Step by step through a nanobody against the SocA-like Panacea domain protein

The target is an antitoxin SocA-like Panacea domain-containing protein from Fusobacterium nucleatum, possibly one domain of it.

Target sequence: MIYNIFKRSVKNMEKILNVAEYIFKEYYRISGEYIDEMKLQKLLYFSQRESLAILNKPMFSENFEGWKYGPVSREVRTYFTPKDGITTNTEDIKSENKYIINNIILEYGSLAS

Starting nanobody, numbered straight along the chain: DVQLQESGGGLVQAGGSLRLSCAASGSTGSIKVMGWWRQAPGKEREFVARIYTSGDTKLADSVKGRFTISIDSAENTLALQMNRLKPEDTAVYYCFAAGPLSYWGQGTQVTVSS

The two are predicted to dock like this:
């Protein structure tokens, strides 16, 4: 029972690489600028924090490490390339998560305040 | 919800001008950025220009100095003034708007003959 519930909960979360790919594409769509890795990592962290605050659940299960310049996912660093971003077998991001991510992009991205 | 409707496309000779318009209707209060993308035959959509509600603008390098993006507050419309058009500007032009949700128009054809 408990194992099956835990396994189902993890299975329903987004994968961090899919979220990163979405942020990369959506940031470019909105701003006309390619996001660099440092800002991508920051927006991933803020998206997770916002999901915890608003939905009382994590958007993805992967963890960040504390680094000199802020939280970093090593998996994202490994697969990120300049201008190409991250390419995965993209599953569509859930609408509630897109809403969170889009607000994060607009608030913390290249938009003027 | 938000609906976007483009107009102003057409056929023009190289060196000529066109002005595209995009009318936004519905619940537009959440929109923070509007812009234009284009898609040439056999190519992916590419960025042309965008404007934030702050008035800050960006244009693609390929159109700088020739295109101008603006909002007509009297008409509540987004505009793209396209001058010194080249055959390479031939594409379907799509209006784009974003806030927490993103919206696309249906597109308007621009054809620049040599």
């Amino acid at each position: 029972m408990i194992y099956n519930i835990f396994k189902r909960s993890v299975k329903n979360m987004e994968k961090i690489l899919n979220v990163a790919e979405y942020i990369f594409k959506e940031y470019y769509r909105i701003s006309g600028e390619y996001i660099d890795e440092m800002k991508l990592q920051k927006l991933l962290y803020f998206s997770q924090r916002e999901s915890l605050a608003i939905l009382n659940k994590p958007m993805f299960s992967e963890n960040f490490e504390g680094w000199k310049y802020g939280p970093v996912s090593r998996e994202v660093r490994t697969y990120f390339t300049p201008k190409d971003g991250i390419t995965t077998n993209t599953e569509d991001i859930k609408s509630e998560n897109k809403y969170i991510i889009n607000n994060i992009i607009l608030e913390y991205g290249s938009l003027a305040s | 919800d938000v609906q976007l409707q483009e107009s102003g496309g057409g056929l023009v000779q190289a060196g000529g001008s066109l002005r595209l318009s995009c009318a936004a209707s519905g619940s537009t209060g959440s929109i923070k950025v509007m812009g234009w993308w284009r898609q040439a035959p056999g190519k992916e959509r590419e960025f042309v220009a965008r404007i934030y509600t702050s008035g800050d603008t960006k244009l693609a390098d390929s159109v700088k100095g020739r295109f101008t993006i603006s909002i007509d507050s009297a008409e509540n419309t987004l505009a793209l003034q396209m001058n010194r058009l080249k055959p390479e500007d031939t594409a379907v032009y799509y209006c784009f708007a974003a806030g927490p949700l993103s919206y696309w128009g249906q597109g308007t054809q621009v054809t620049v003959s040599s």

Every structure and every binding outcome discussed here was computed; none was measured in a laboratory.

1. What is P100L, a substitution in CDR3 of the starting nanobody, likely to do to binding? Prediction: likely diminish it, so the starting design remains the current lead. In that lead, P100 lies against the target's Y99 and N103, and its backbone hydrogen-bonds to the target's N102. L100 keeps only N103, although the neighboring L101 now reaches Y99. Leucine is just as greasy as proline, so the likelier cost is the lost backbone bond and the lost contact with Y99.

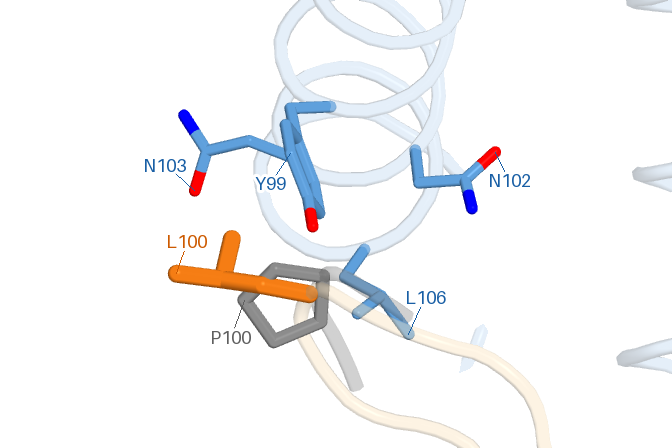
Close-up of P100L, with the old side chain gray, the new one orange and the target's Y99, N102, N103 and L106 in blue. The close-ups each come from a single predicted structure, whose polar contacts are dashed; some don't hold up in repeat predictions, and the text doesn't count them.

2. Report the expected binding outcome of K32Y/F96R, one substitution in CDR1 and one in CDR3, relative to the current lead. Prediction: likely impaired, and by a large margin; the lead stands. Before the change, K32 rests on the target's L106, and F96 covers the target's R29 and I30. The model finds no reliable placement for the double variant, so there are no new contacts to read. One inference is that R96 puts a positive charge where the target already has R29, but the pair was tried together and the blame can't be divided.

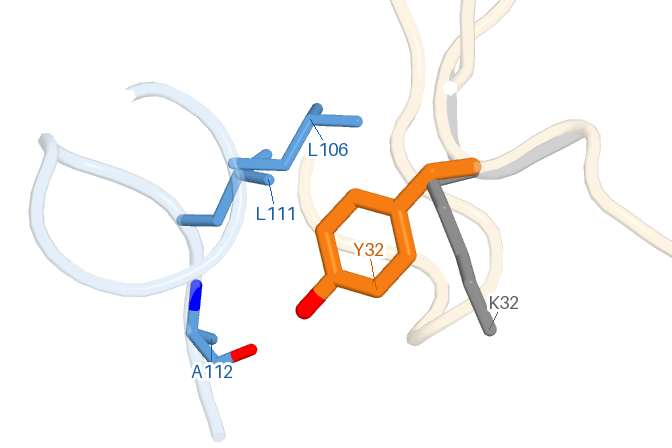
Close-up of K32Y, laid onto the earlier design's pose, with the target's L106, L111 and A112.

3. Tell me whether the R50H variant, changed in CDR2, gains or loses affinity for the target. Prediction: it loses affinity, heavily, and the current lead is kept. The R50 side chain hydrogen-bonds to the backbone of the target's S31. With histidine there, the model can't place the complex dependably, so the fate of that bond is unknown. Histidine is shorter than arginine and usually carries less positive charge, and it may simply fail to replace what R50 does.

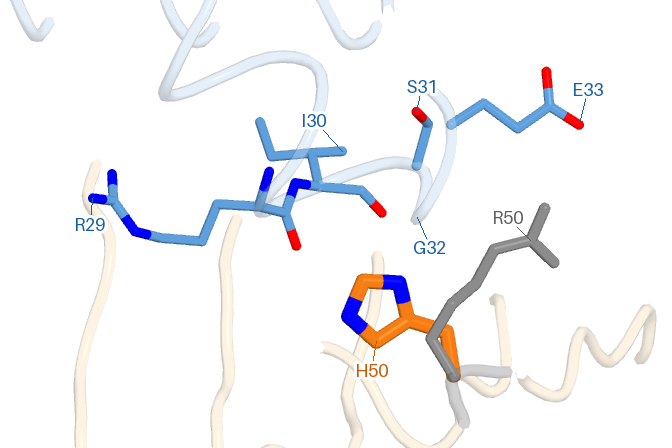
Close-up of R50H, with the target's R29, I30, S31, G32 and E33.

4. Would L101R, in CDR3, be considered an affinity-maturing change? Prediction: no, affinity stays about flat, and the lead is unchanged. L101 only grazes the target's Y99 and N102 in this design, and R101 grazes the same two residues. Swapping a greasy side chain for a charged one probably matters little here because so little rests on it.

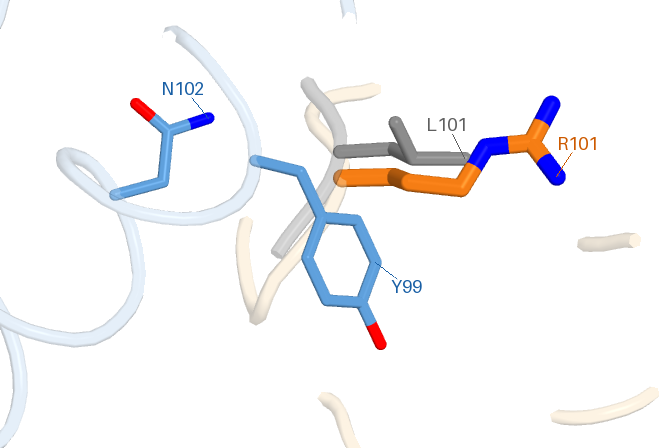
Close-up of L101R, with the target's Y99 and N102.

5. Is binding lost with Y52L/P100W, a CDR2 and a CDR3 substitution made together? Prediction: no, it's roughly preserved, which isn't enough to displace the current lead. Y52 hydrogen-bonds to the target's S110 and touches L111; L52 gives up the bond and sits on L111 and A112. W100 keeps Y99 but drops N103 and the backbone bond to N102. Elsewhere, V33 reaches I30, R50 bonds to the backbone of L111, D56 meets A112, and F47 leaves Y28. These gains may offset the losses, but the pair can't show what either substitution does alone.

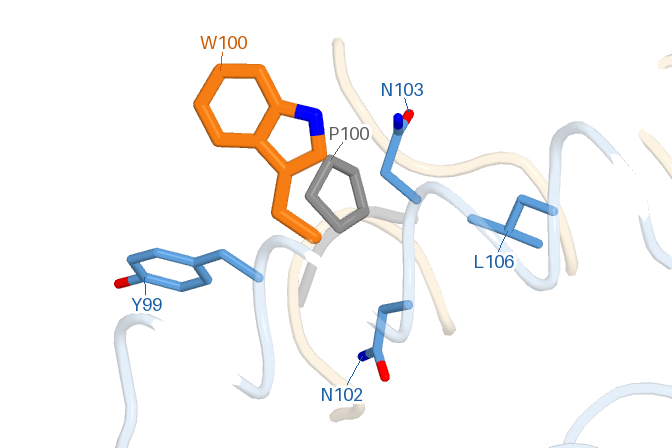
Close-up of P100W, with the target's Y99, N102, N103 and L106.

6. What is G99K, in CDR3, likely to do to binding? Prediction: likely enhance it, and plainly enough that the variant becomes the current lead. The contacts explain this only in part. G99 just brushes the target's N102 and L106, and K99 itself holds no lasting contact at all. Its neighbors do more: P100 now also touches N102, and L101 touches K98. Against that, F47 loses Y28 and Y52 loses L111. If the contacts are a guide, the benefit is indirect, coming through the rest of the loop.

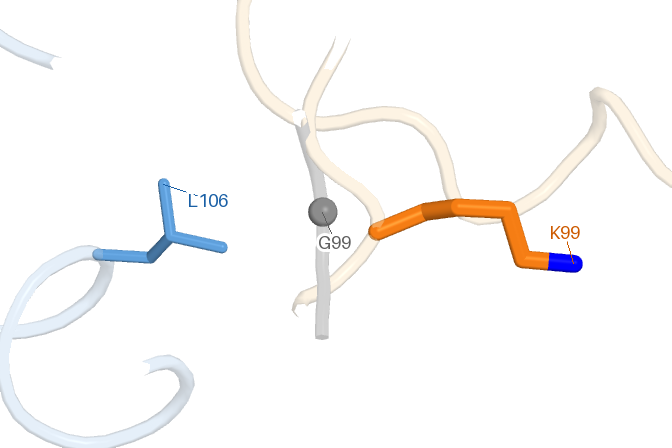
Close-up of G99K, with the target's L106.

7. Report the expected binding outcome of K32R, in CDR1, relative to the current lead, which now carries K99. Prediction: likely comparable, so the lead stays as it is. K32 lies on the target's L106. R32 does the same and adds a hydrogen bond to N103, while F47 regains Y28. On paper that is a richer interface, yet no clear benefit is predicted. Both side chains are long and positively charged, which may be why they are nearly interchangeable.

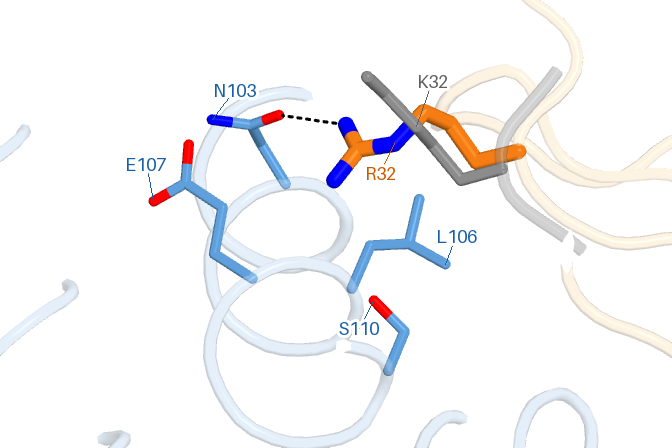
Close-up of K32R, with the target's N103, L106, E107 and S110.

8. Tell me whether the K32R/S102D variant, which adds a CDR3 substitution to the previous one, gains or loses affinity for the target. Prediction: it gains affinity, and it becomes the current lead. R32 rests on L106, as K32 did. S102 hydrogen-bonds to the target's E26, whereas D102 forms a salt bridge with the target's R29, despite sitting near the like charge of E26. W37 loses its bond to the backbone of R29. Because K32R alone is predicted to be about neutral, the gain probably depends on D102, though S102D hasn't been tried by itself.

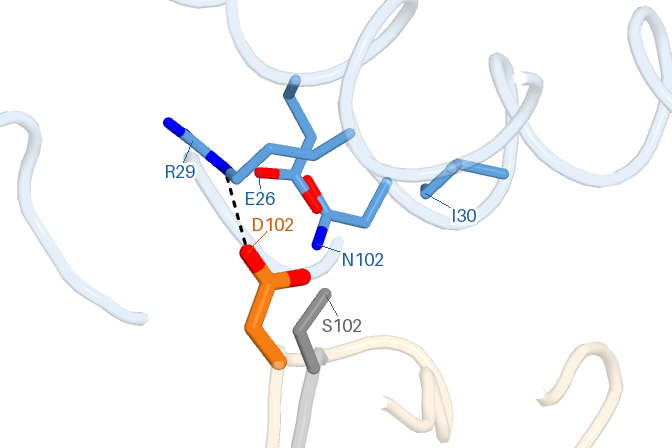
Close-up of S102D, with the target's E26, R29, I30 and N102.

9. Would D56N, in CDR2, be considered an affinity-maturing change? Prediction: no, affinity stays about flat, and the lead carries on with D56. That residue barely reaches the target's S113, and N56 holds nothing steadily. Asparagine is close to aspartate in size but lacks its charge, and at this thinly used edge the charge seems to count for little.

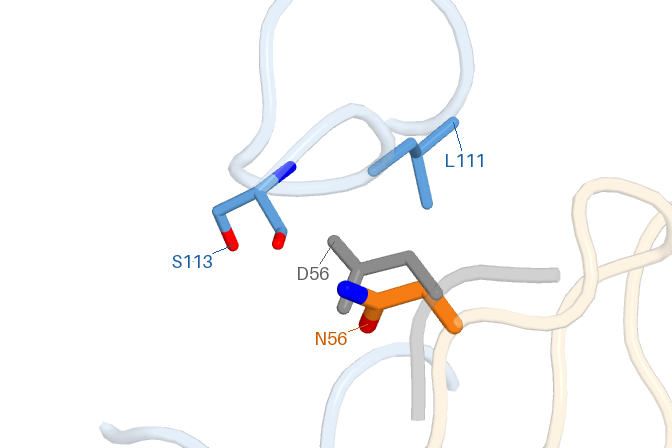
Close-up of D56N, with the target's L111 and S113.

10. Is binding lost with K58R/D102S, a CDR2 substitution combined with a return to serine in CDR3? Prediction: yes, binding declines, and the current lead is kept. K58 touches the target's G32 and E33. R58 keeps both and adds a salt bridge with E33 and a hydrogen bond to the backbone of G32. Meanwhile S102 regains its bond to E26 but gives up the salt bridge with R29. That loss may outweigh the additions at position 58, but a paired change can't prove it.

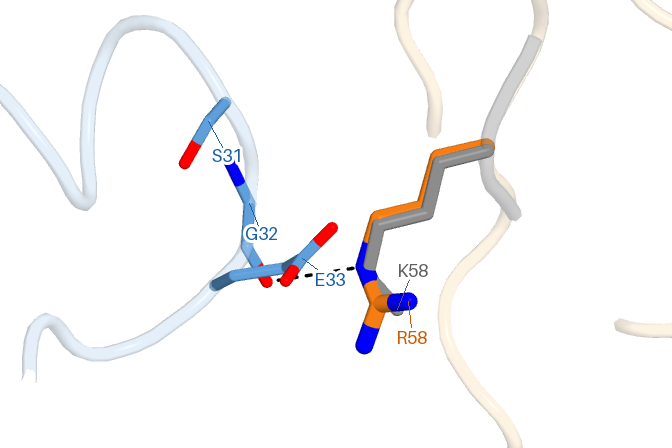
Close-up of K58R, with the target's S31, G32 and E33.

11. What is K58R/L101Y, in CDR2 and CDR3, likely to do to binding? Prediction: likely diminish it, so the lead doesn't move. R58 again touches G32 and E33 and bonds to the backbone of G32, this time without a salt bridge. L101, which in the current lead covers the target's K98 and Y99, becomes a tyrosine that keeps Y99, drops K98 and hydrogen-bonds to the backbone of S95. The bulkier, more polar side chain may suit this spot less well than leucine, but either substitution could be responsible.

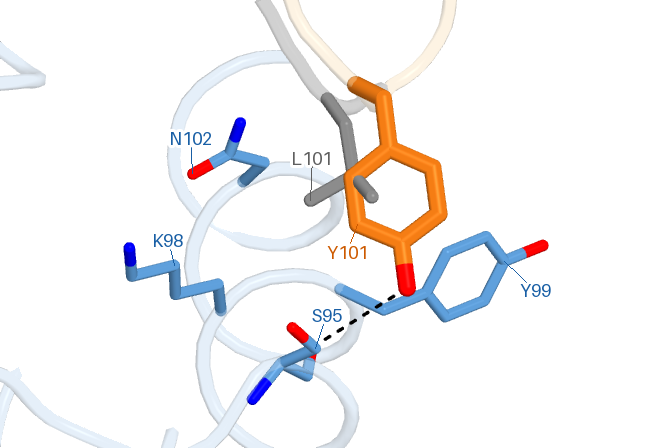
Close-up of L101Y, with the target's S95, K98, Y99 and N102.

12. Report the expected binding outcome of D56N/L101G, in CDR2 and CDR3, relative to the current lead. Prediction: likely impaired, by a large margin; the lead stays. The model gives no dependable placement, so the new contacts are unknown. D56N alone is predicted to be about neutral, which points to L101G as the probable source of the harm. Glycine has no side chain with which to cover K98 and Y99, and it also makes the loop more flexible.

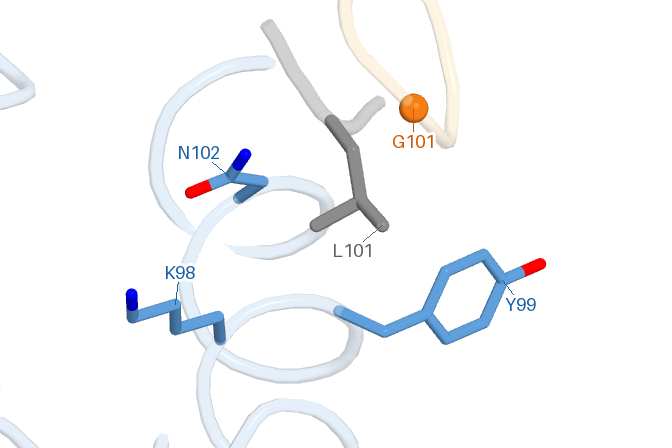
Close-up of L101G, with the target's K98, Y99 and N102.

13. Tell me whether the R50W/K58N variant, changed twice in CDR2, gains or loses affinity for the target. Prediction: it loses affinity, heavily, and the lead is retained. R50 touches S31 and bonds to its backbone, while K58 covers G32 and E33. Again no trustworthy placement emerges. Both substitutions remove a positive charge, and K58 lies beside the negative E33, so lost charge is a reasonable suspect; how the harm divides between them is open.

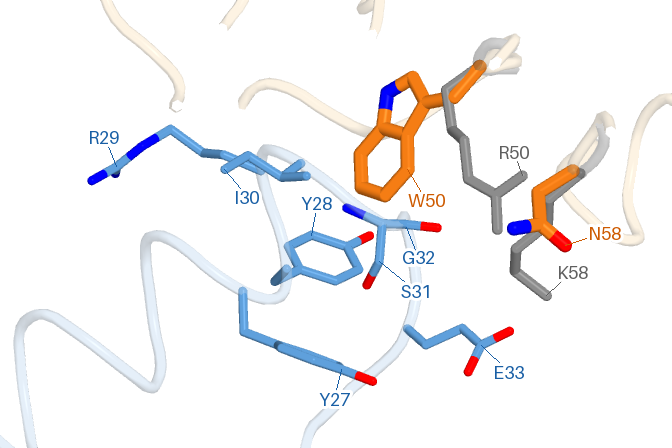
Close-up of R50W and K58N, laid onto the earlier design's pose, with the target's Y27, Y28, R29, I30, S31, G32 and E33.

14. Would Y52F, in CDR2, be considered an affinity-maturing change? Prediction: no, affinity stays about flat, and Y52 remains in the lead. Y52 rests on the target's G109 and S110, and F52 shifts to L111. The only chemical difference is the tyrosine's hydroxyl, which makes no hydrogen bond to the target in the current lead, so its removal plausibly costs little.

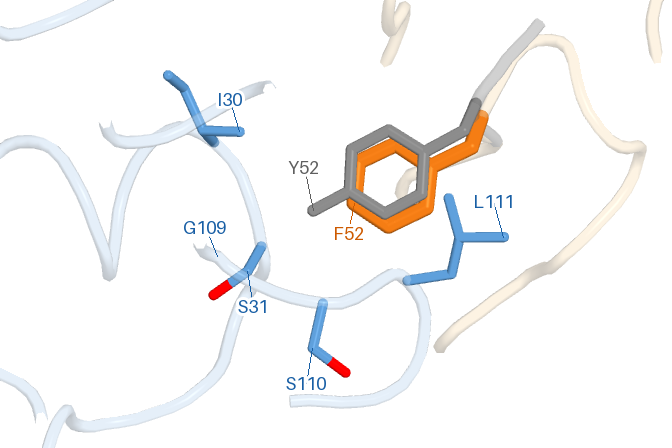
Close-up of Y52F, with the target's I30, S31, G109, S110 and L111.

15. Is binding lost with R32G/F96G, a pair that strips side chains from CDR1 and CDR3? Prediction: yes, binding declines sharply, and the lead is untouched. R32 lies on L106, and F96 covers R29 and I30. Glycine can offer neither contact, and the model no longer places the complex with any certainty. Losing a large aromatic group is a likely contributor, but the two positions changed together.

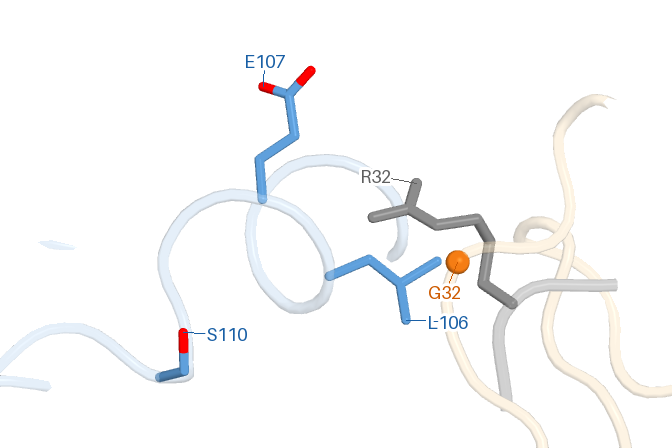
Close-up of R32G, with the target's L106, E107 and S110.

16. What is D102K, in CDR3, likely to do to binding? Prediction: likely diminish it, so D102 stays in the lead. The substitution reverses the charge. D102 pairs with the target's R29 and sits near the like-charged E26; K102 pairs with E26 and sits near the like-charged R29. F47 gains S31, but K58 loses G32, F96 loses R29 and A98 loses I30. One salt bridge replaces another, so the loosened contacts nearby are the likelier cost.

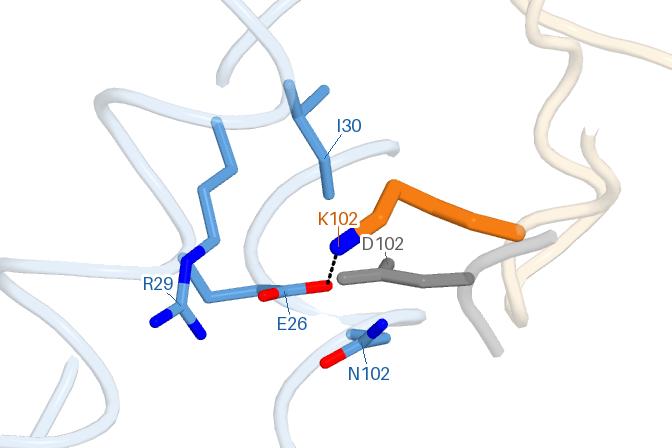
Close-up of D102K, with the target's E26, R29, I30 and N102.

17. Report the expected binding outcome of L101T, in CDR3, relative to the current lead. Prediction: likely impaired, by a large margin, and the lead keeps L101. Leucine covers K98 and Y99, while T101 merely skims Y99 and N102. R32 picks up a hydrogen bond to the backbone of L106, evidently without making up the difference. Threonine is smaller and more polar, so lost greasy contact is the natural inference, and here no second substitution clouds it.

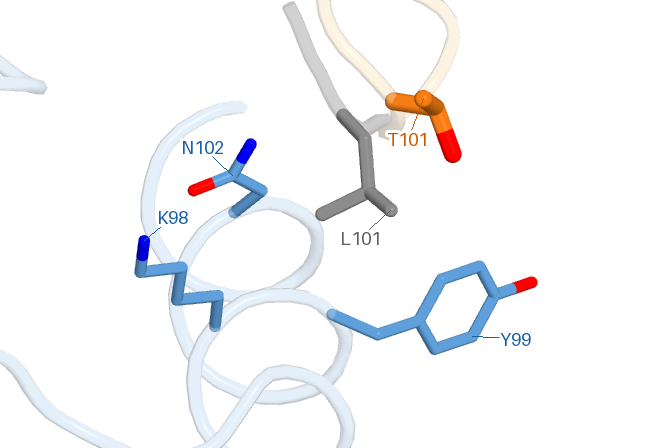
Close-up of L101T, with the target's K98, Y99 and N102.

18. Tell me whether the K99G variant, which restores the original CDR3 glycine, gains or loses affinity for the target. Prediction: neither; affinity is about unchanged, and the lead keeps K99. G99 brushes N102 and L106 where K99 holds nothing steadily. V33 gains I30 and D102 bonds to N102, while F96 and A98 both lose I30 and P100 loses N102. The gains and losses may roughly cancel. Lysine's earlier advantage, then, seems to depend on the residues around it.

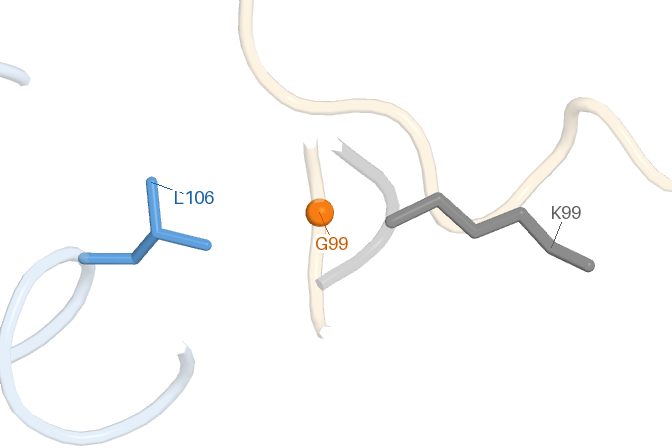
Close-up of K99G, with the target's L106.

19. Would F96Y/L101W, two aromatic substitutions in CDR3, be considered an affinity-maturing change? Prediction: no, it erodes affinity, and by a large margin; the lead stands. Y96 trades its cover of R29 and I30 for a hydrogen bond to the backbone of I30. W101 keeps K98 and Y99 and adds S95. W37 bonds to the backbone of R29, F47 gains S31, D102 also touches R29, and only A98 loses I30. Counted this way the interface looks no poorer, so the contacts don't explain the drop.

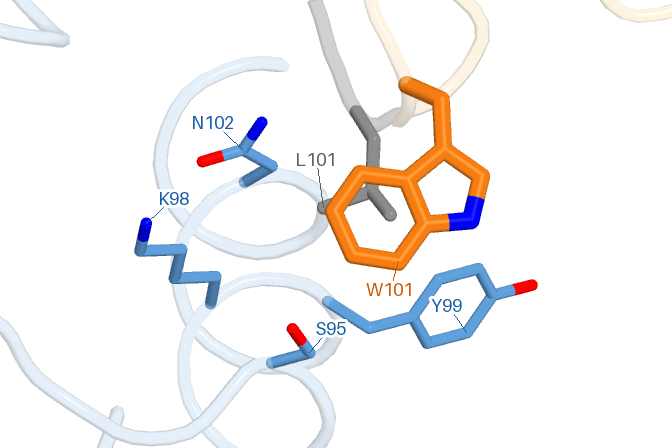
Close-up of L101W, with the target's S95, K98, Y99 and N102.

The best design overall is therefore the lead from step 8: the starting nanobody with K32R, G99K and S102D. It is predicted to bind far better than the start, with moderate confidence in its modeled interface.

Final sequence: DVQLQESGGGLVQAGGSLRLSCAASGSTGSIRVMGWWRQAPGKEREFVARIYTSGDTKLADSVKGRFTISIDSAENTLALQMNRLKPEDTAVYYCFAAKPLDYWGQGTQVTVSS

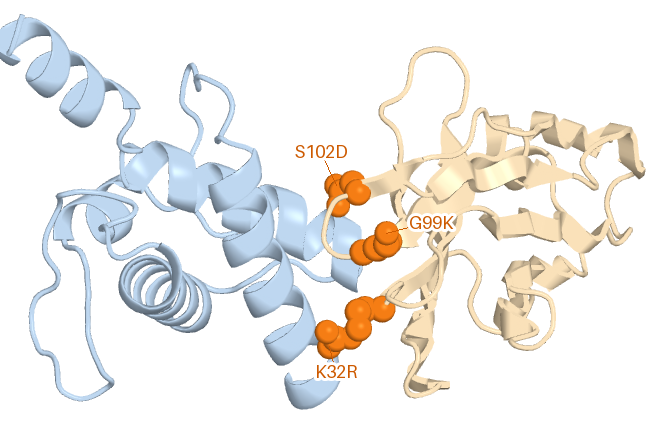
The whole final complex, with the target pale blue, the binder pale orange and the side chains that differ from the start shown as orange spheres.

So what does this target want from a binder, as far as the predictions go? At position 101 they favor leucine, a mid-sized greasy side chain over the target's K98 and Y99. Threonine alone is costly there, and glycine probably is too. Arginine was tolerated only in the starting design, where L101 hardly touched the target. At position 50 they favor arginine, which reaches the backbone of S31; histidine is costly, and tryptophan fared badly alongside K58N.

At position 102 they favor aspartate, facing R29, over lysine, and probably over serine. At position 100, proline is preferred to leucine; tryptophan held level only in a pair. Position 96 seems to want phenylalanine against R29 and I30, but every change there came with another, so that lesson is tentative. The same caution covers K58, which lies by G32 and E33: arginine added contacts there without any predicted gain.

Other positions are more forgiving. Position 32 accepts lysine or arginine over L106, position 52 accepts tyrosine or phenylalanine, and position 56 accepts aspartate or asparagine. K99 helped the starting design but made little difference later. What the predictions advise avoiding is a small or polar residue at 101, a replacement for R50, and a positive charge at 102. They also warn against counting contacts, since several variants gained them and were still predicted to bind no better, or worse.